User: The target is a pyridoxamine 5'-phosphate oxidase N-terminal domain-containing protein from unclassified Chloroflexota.

Target sequence: MPSAIDLSEFASRVDAARDDGCPMVLATAADGQPDVSLRGSMMVWDKDHLAFWERSFLESYDFLLRNPKVAVFYHCPPKKERQLRFYGEARAVSDPELRERIWDRVVESEKHADPDHKGVPFLIRIDRVRLARDVVQQRG

Starting minibinder: HFDPEAYEWMMDFADFVIEIVKPSEERRREVEAEAARLASAYARTGSMDDYFRIVNYLIRWARNS

Modelled complex:
Amino acid sequence: MPSAIDLSEFASRVDAARDDGCPMVLATAADGQPDVSLRGSMMVWDKDHLAFWERSFLESYDFLLRNPKVAVFYHCPPKKERQLRFYGEARAVSDPELRERIWDRVVESEKHADPDHKGVPFLIRIDRVRLARDVVQQRG
Amino acid sequence: HFDPEAYEWMMDFADFVIEIVKPSEERRREVEAEAARLASAYARTGSMDDYFRIVNYLIRWARNS
């Protein structure tokens, strides 16, 4: 039986991923068209949410405006960490205070790409986590 | 000199992309074959150039589905 969602279990892997050379992967889709992109700003926000800072405004951003469903993939061969897949729904953050709190936690190596804070943070509420082939956490 | 864990983990990434794209059987065979070739190159070198070669291939392949 998978346990309840508690993303703090994975924070040491997720929050270190960019600097470990293993930027995480975001998958989105709209109208049957998928998009896959690397997201160095992906982090564990709290026990229920991942967060990332969207600054490119390409296909994944446009897709999220129409379909909030996402998958997020972690793998890090150099660290010999087993793959994780996170499934959930993303929403853009409009609240200015929360926006800046998310910015403050973006990994330093990614902050230089958006010095004027022009991006949009997203929160992803996670419903299911797979470790390798097994569902290890899911929402009740 | 071949790192089987590196190969396996890159093929796991390919499997993730296949899960997202849900391609036809023909398109699935295409991506699995090319991913295996690129993952083998990474497994032999460990270089970041080879790592991004397979990652970028999979990203482009997904976008052209």
């Amino acid at each position: 039986m998978p346990s309840a969602i508690d993303l703090s279990e994975f924070a040491s892997r997720v929050d270190a991923a960019r600097d470990d050379g293993c930027p995480m992967v975001l998958a989105t889709a709209a109208d049957g068209q998928p998009d896959v992109s690397l997201r160095g700003s992906m982090m564990v926000w709290d026990k229920d949410h991942l967060a990332f800072w969207e600054r490119s405004f390409l296909e994944s951003y446009d897709f999220l405006l129409r379909n909030p469903k996402v998958a997020v993939f972690y793998h890090c061969p150099p660290k010999k960490e087993r793959q994780l897949r996170f499934y959930g729904e993303a929403r853009a953050v409009s609240d200015p205070e929360l926006r800046e709190r998310i910015w403050d936690r973006v990994v330093e190596s990614e902050k230089h790409a958006d010095p004027d804070h022009k991006g949009v943070p997203f929160l992803i509420r996670i419903d299911r986590v797979r470790l390798a082939r097994d569902v290890v956490q899911q929402r009740g | 000199h071949f790192d089987p864990e590196a190969y396996e983990w890159m093929m796991d990434f390919a499997d993730f992309v296949i899960e997202i794209v849900k391609p036809s059987e023909e398109r699935r065979r295409e991506v699995e074959a090319e991913a295996a070739r690129l993952a083998s190159a990474y497994a032999r070198t460990g270089s970041m150039d080879d790592y991004f070669r397979i990652v970028n291939y999979l990203i482009r392949w997904a976008r052209n589905s």

Expert: The structures and changes in binding described here are all predictions, not measurements.

User: What does the binder mutation Y51I do in the first round?

Expert: It is expected to reduce affinity sharply. Tyr51, in helix 3, only grazes the target's Gly21, Cys22, Pro23 and His75, yet with isoleucine the binder has no reliable placement. Such light contacts don't explain so large an effect. The starting design remains the template.

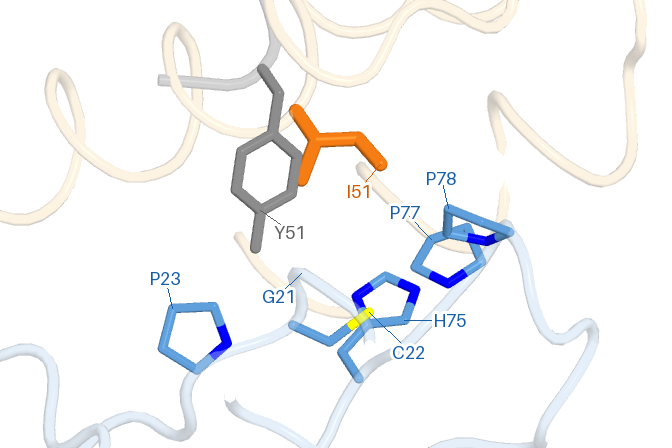
Y51I near the target's Gly21, Cys22, Pro23 and His75, with the old side chain gray, the new one orange and target residues blue. Here and below, any dashes link polar atoms that lie close in one sampled model; the text goes by what most predictions agree on, which may be fewer bonds.

User: What about F16Y with E19N?

Expert: The pair is predicted to be highly damaging. In helix 1, Phe16 rests against the target's Ala27, Ala71, Phe73 and Arg85, while Glu19 forms salt bridges with its Arg85 and Arg130 and a hydrogen bond to its Tyr87. The variant has no dependable pose. Either the added hydroxyl or the lost charge could be responsible.

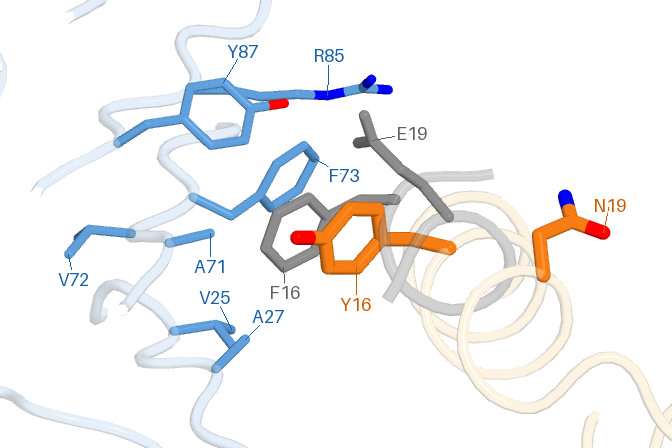
F16Y and E19N with the target's Ala27, Ala71, Phe73, Arg85 and Tyr87.

User: And D12F with E19M?

Expert: This variant is far less likely to bind, by the model. Asp12 in helix 1 hydrogen-bonds to the target's Gln83, which a phenylalanine side chain cannot do, and methionine lacks Glu19's charge for pairing with arginines. No convincing complex emerges, and the two effects can't be separated.

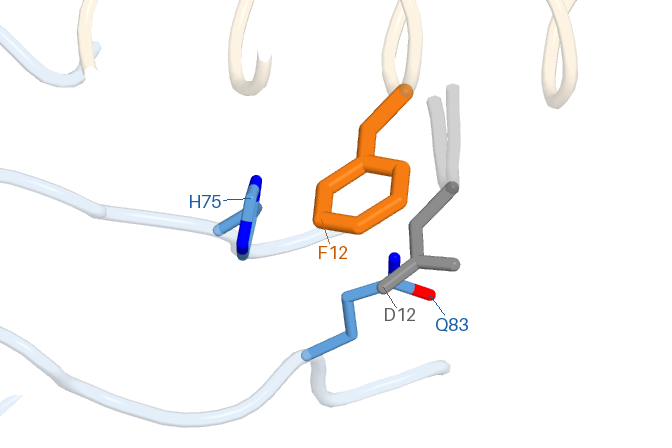
D12F beside the target's His75 and Gln83.

User: How do F13Q and I59L fare?

Expert: The predicted effect is strongly negative. Phe13 in helix 1 lies against the target's Val25 and Phe73, whereas Ile59 in helix 3 only brushes its Val36 and Leu38. The variant's position is uncertain. A polar amide on a hydrophobic patch seems the likelier problem, though neither mutation is tried alone.

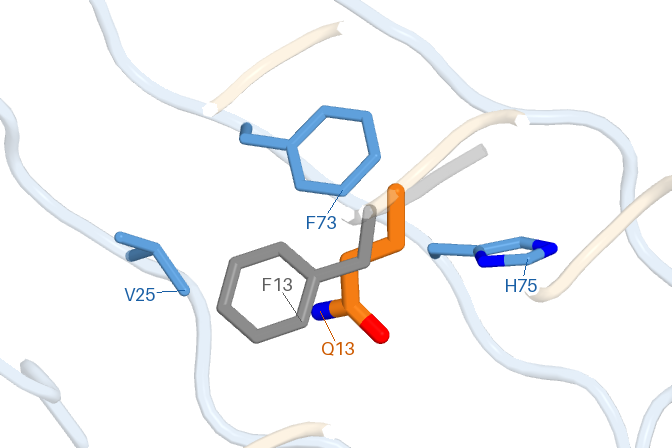
F13Q with the target's Val25, Phe73 and His75.

User: What happens with W9D and K22P?

Expert: The result is expected to be a much weaker binder, with no trustworthy pose. Trp9 in helix 1 covers the target's Pro77 and Lys80, and the loop residue Lys22 has no lasting contact. Aspartate gives up a broad nonpolar surface, but proline might also distort the binder's loop.

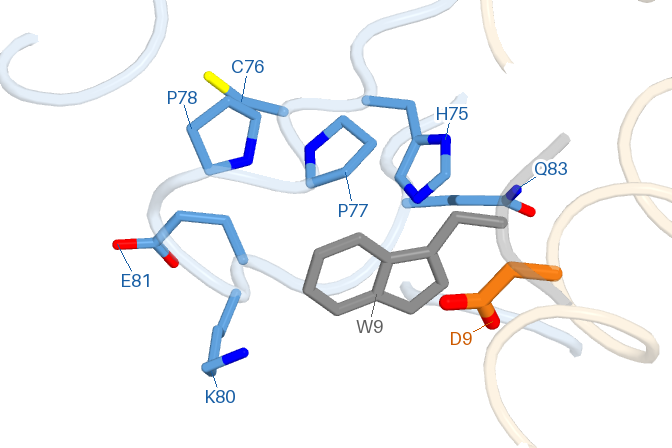
W9D near the target's Pro77 and Lys80.

User: What do D15E and F52W do together?

Expert: They are predicted to be tolerated, with no clear gain. Position 15 in helix 1 skims the target's Arg85 with either acid. In helix 3, Trp52 reaches the target's Leu38, where Phe52 has no consistent contact, but the binder's Val55 loses that same partner. One contact may simply replace another, and the template stays.

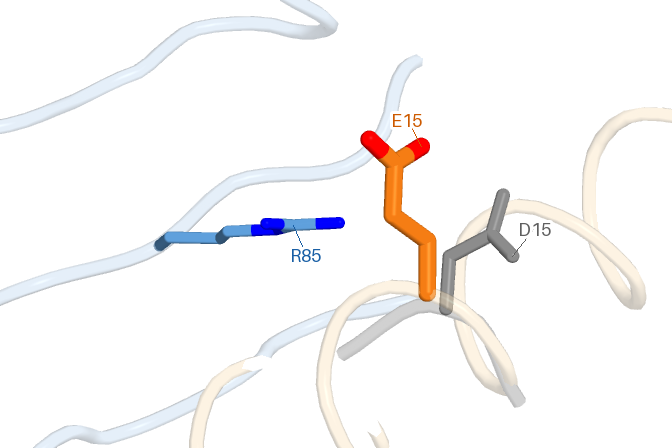
D15E beside the target's Arg85.

User: What about R63Q?

Expert: It is expected to reduce affinity. Arg63 in helix 3 makes a salt bridge with the target's Asp35 and a backbone hydrogen bond with its Gln33. Glutamine instead hydrogen-bonds to Asp35 and the backbone of the target's Val36. These neutral bonds apparently don't make up for the charge pair.

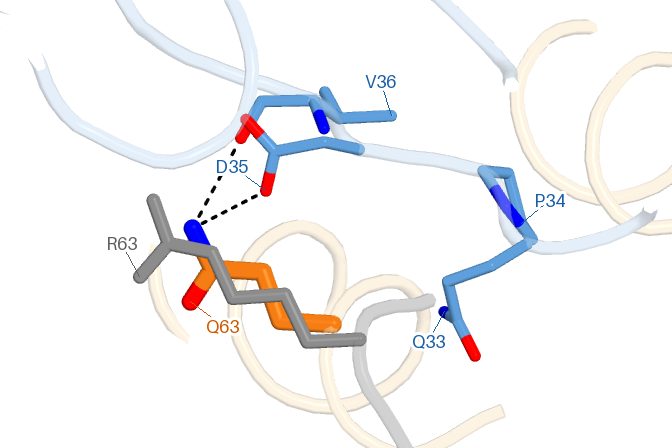
R63Q with the target's Gln33, Asp35 and Val36.

User: And E5D?

Expert: This design is more likely to bind, by the model, and becomes the template. Both acids at this helix 1 position form a salt bridge with the target's Lys80, and the binder's Asp12 gains a hydrogen bond to the target's His75. The shorter side chain may let the helix settle a little differently.

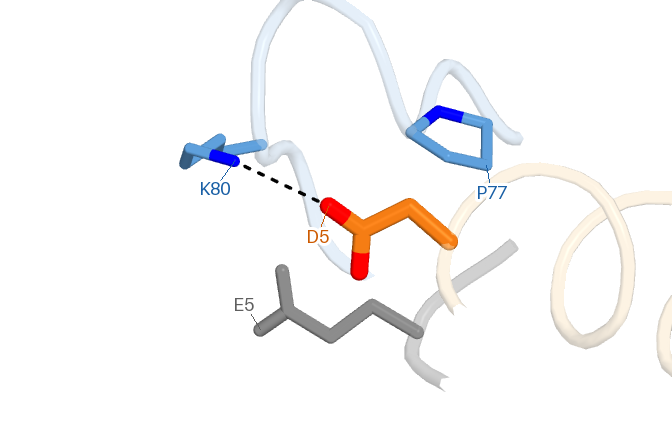
E5D near the target's Pro77 and Lys80.

User: How does D5E with E19R fare?

Expert: The combination is predicted to be very damaging. The restored Glu5 has no stable contact, and Arg19 puts a positive charge near the target's Arg85, where Glu19 forms a salt bridge. The binder shifts, making new contacts elsewhere but losing the hydrogen bonds from its Trp9 and Asp12 to the target's His75. Repulsion probably contributes, although the round also undoes E5D.

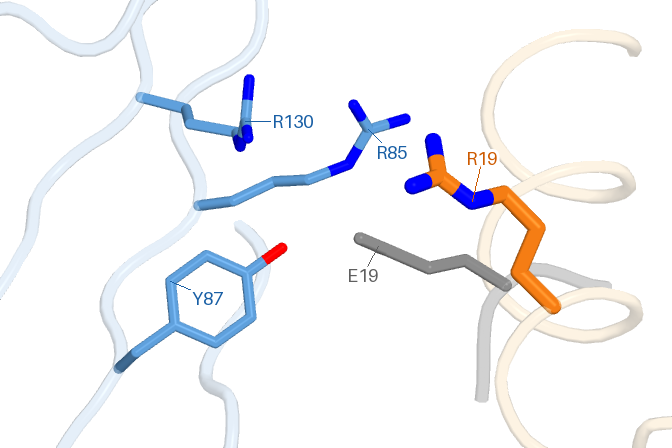
E19R with the target's Arg85, Tyr87 and Arg130.

User: What do W9M and D15E do?

Expert: They are expected to enhance affinity greatly, and both enter the template. In the preceding template, Trp9 contacts the target's Cys22, His75 and Pro77. Met9 makes a backbone hydrogen bond with His75 and lies along the target's Pro77, Lys80 and Glu81. Glu15 keeps Asp15's salt bridge to the target's Arg85 and adds its Arg133. The binder's Asp3 and Asp12 also pair with the target's Lys80 and Arg133, respectively. Methionine's flexibility and glutamate's reach may both help, but neither is isolated.

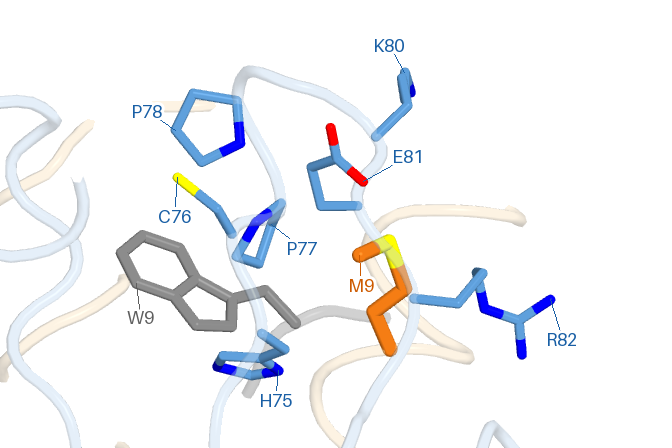
W9M with the target's His75, Pro77, Lys80 and Glu81.

User: What about D12N with E19Q?

Expert: This variant is far less likely to bind, by the model. Asn12 still touches the target's Gln83 but loses the salt bridge to its Arg133. Gln19 makes only a hydrogen bond to the target's Arg85, replacing salt bridges to Arg85 and Arg130. The binder's Asp3, Met9 and Met10 lose contacts too. The amides resemble the acids in shape, which points to charge as the missing ingredient.

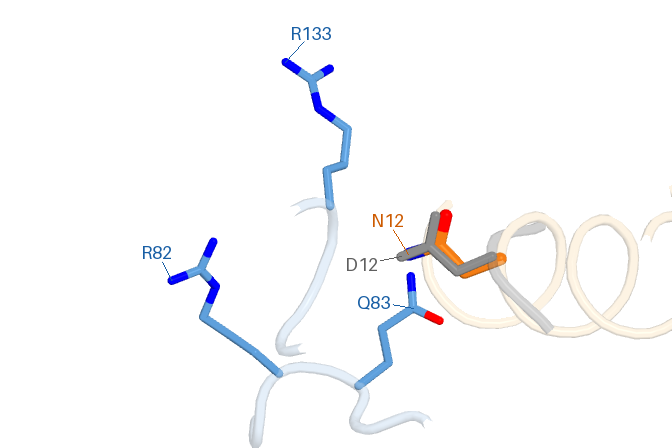
D12N near the target's Gln83 and Arg133.

User: And K22G with S40A?

Expert: The predicted effect is neutral, so neither is kept. Position 22 in the loop and position 40 in helix 2 make no sustained target contact before or after. The binder's Asp12 and Glu15 lose their salt bridges to the target's Arg133, suggesting that those links are dispensable.

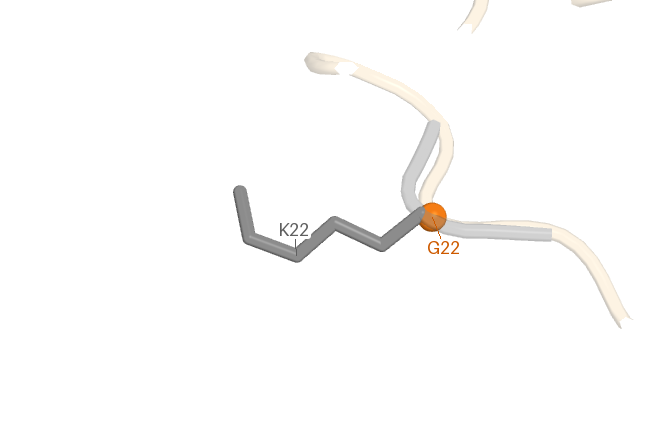
K22G, with no target residue close enough to draw.

User: What happens with R28Q and I54S?

Expert: The pair is predicted to be advantageous and joins the template. Neither position, in helices 2 and 3 respectively, holds a target contact before or after. The binder's Asp12 gains a hydrogen bond to the target's Gln83 and loses its salt bridge to Arg133, while the binder's Met10 and Val21 leave the target's His75 and Pro34. The contacts don't explain the improvement.

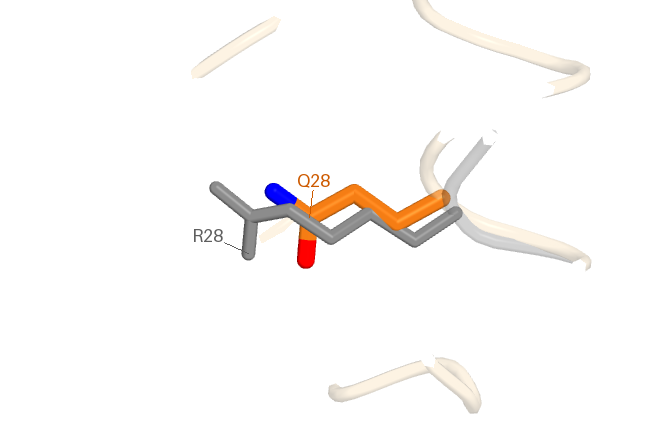
R28Q, with no target residue near enough to show.

User: What does F16Y do on its own?

Expert: The variant is expected to be a far weaker binder, and it has no reliable pose. Tyrosine adds only a hydroxyl to a ring that nestles among the target's Ala27, Ala71, Phe73 and Arg85. That site probably lacks room or a hydrogen-bond partner for it. This mutation could be enough to account for the second round's result.

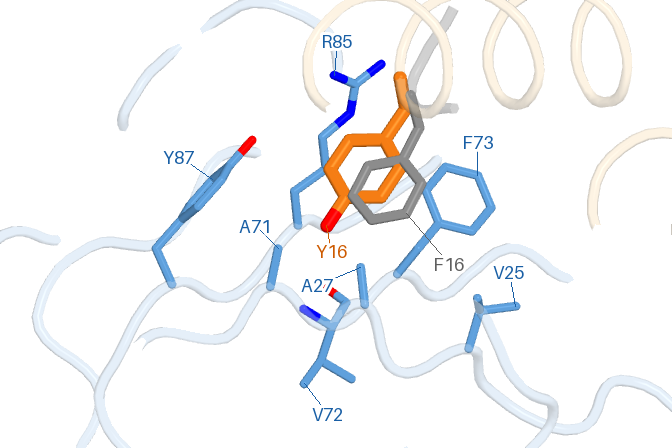
F16Y laid onto the template's pose, with the target's Ala27, Ala71, Phe73 and Arg85.

User: How about D12P with E15Q?

Expert: The predicted effect is negative. Pro12 stays against the target's Gln83 without Asp12's hydrogen bond, and Gln15 only grazes the target's Arg85, giving up Glu15's salt bridges to Arg85 and Arg133. The binder's Glu19 also loses the target's Arg130. Lost charge and proline's strain on the helix are both plausible causes.

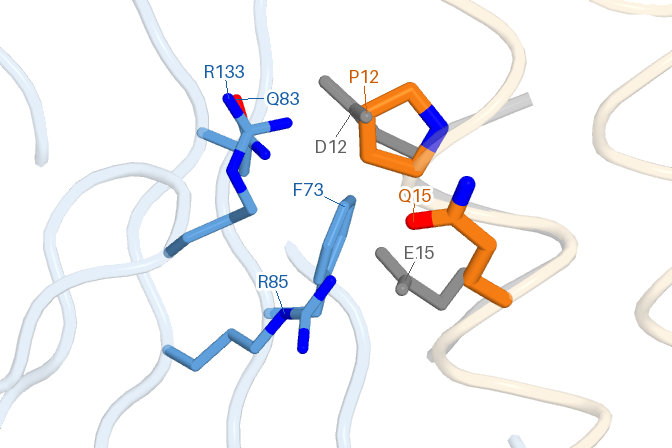
D12P and E15Q with the target's Gln83, Arg85 and Arg133.

User: And D5Y with D12V?

Expert: They are expected to reduce affinity substantially. Asp5 only brushes the target's Lys80 in this template, while Tyr5 leans on it and hydrogen-bonds to the backbone of Lys80 and Glu81. Val12 contacts the target's Phe73 and Gln83 but loses Asp12's hydrogen bond to Gln83. Meanwhile, the binder's Met9 loses Lys80, Glu81 and its backbone hydrogen bond with the target's His75. The new contacts may come at the expense of better ones, and removing both acids could also hurt.

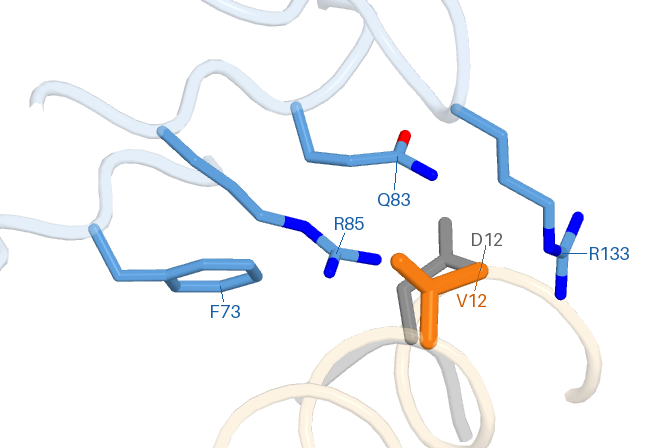
D12V with the target's Phe73, Gln83, Arg85 and Arg133.

User: Which design comes out best overall?

Expert: The template carrying E5D, W9M, D15E, R28Q and I54S. It is expected to be a much stronger binder than the starting design, and its interface is predicted with confidence.

Its sequence is: HFDPDAYEMMMDFAEFVIEIVKPSEERQREVEAEAARLASAYARTGSMDDYFRSVNYLIRWARNS

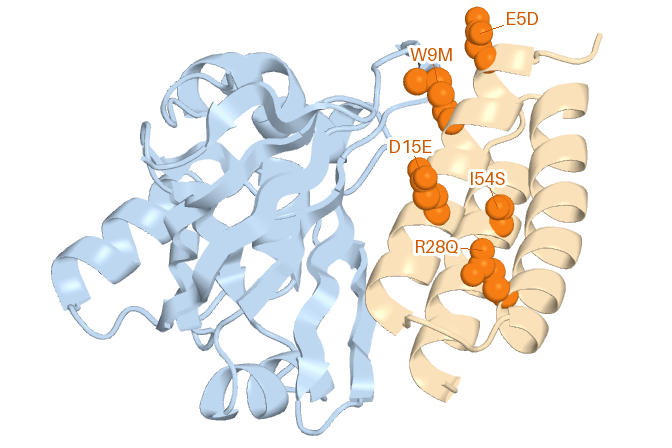
The whole final complex, with the target pale blue, the binder pale orange and side chains that differ from the start as orange spheres.

User: What does this target want from a binder?

Expert: The predictions favor a hydrophobic face on helix 1, edged with acids. The binder's Phe13 and Phe16 cover the target's strand surface around Val25, Ala27, Ala71 and Phe73, and Met9 fits along its loop from His75 to Glu81. The binder's Glu15 and Glu19 meet the target's Arg85, Arg130 and Arg133, Asp12 bonds to its Gln83, and Asp3 pairs with its Lys80. Aspartate is preferred to glutamate at binder position 5.

In helix 3, the predictions favor Tyr51 by the target's His75 and Pro77, and a positive Arg63 opposite its Asp35. Between them, the binder's nonpolar Phe52, Ile59 and Ala62 cover the target's Pro23, Val36 and Leu38.

The clearest things to avoid in the binder are tyrosine at 16, isoleucine at 51 and glutamine at 63, each tried alone. Removing the acid at 12 or 19, or placing glutamine at 13 or aspartate at 9, also looks unfavorable, though that evidence comes only from paired mutations.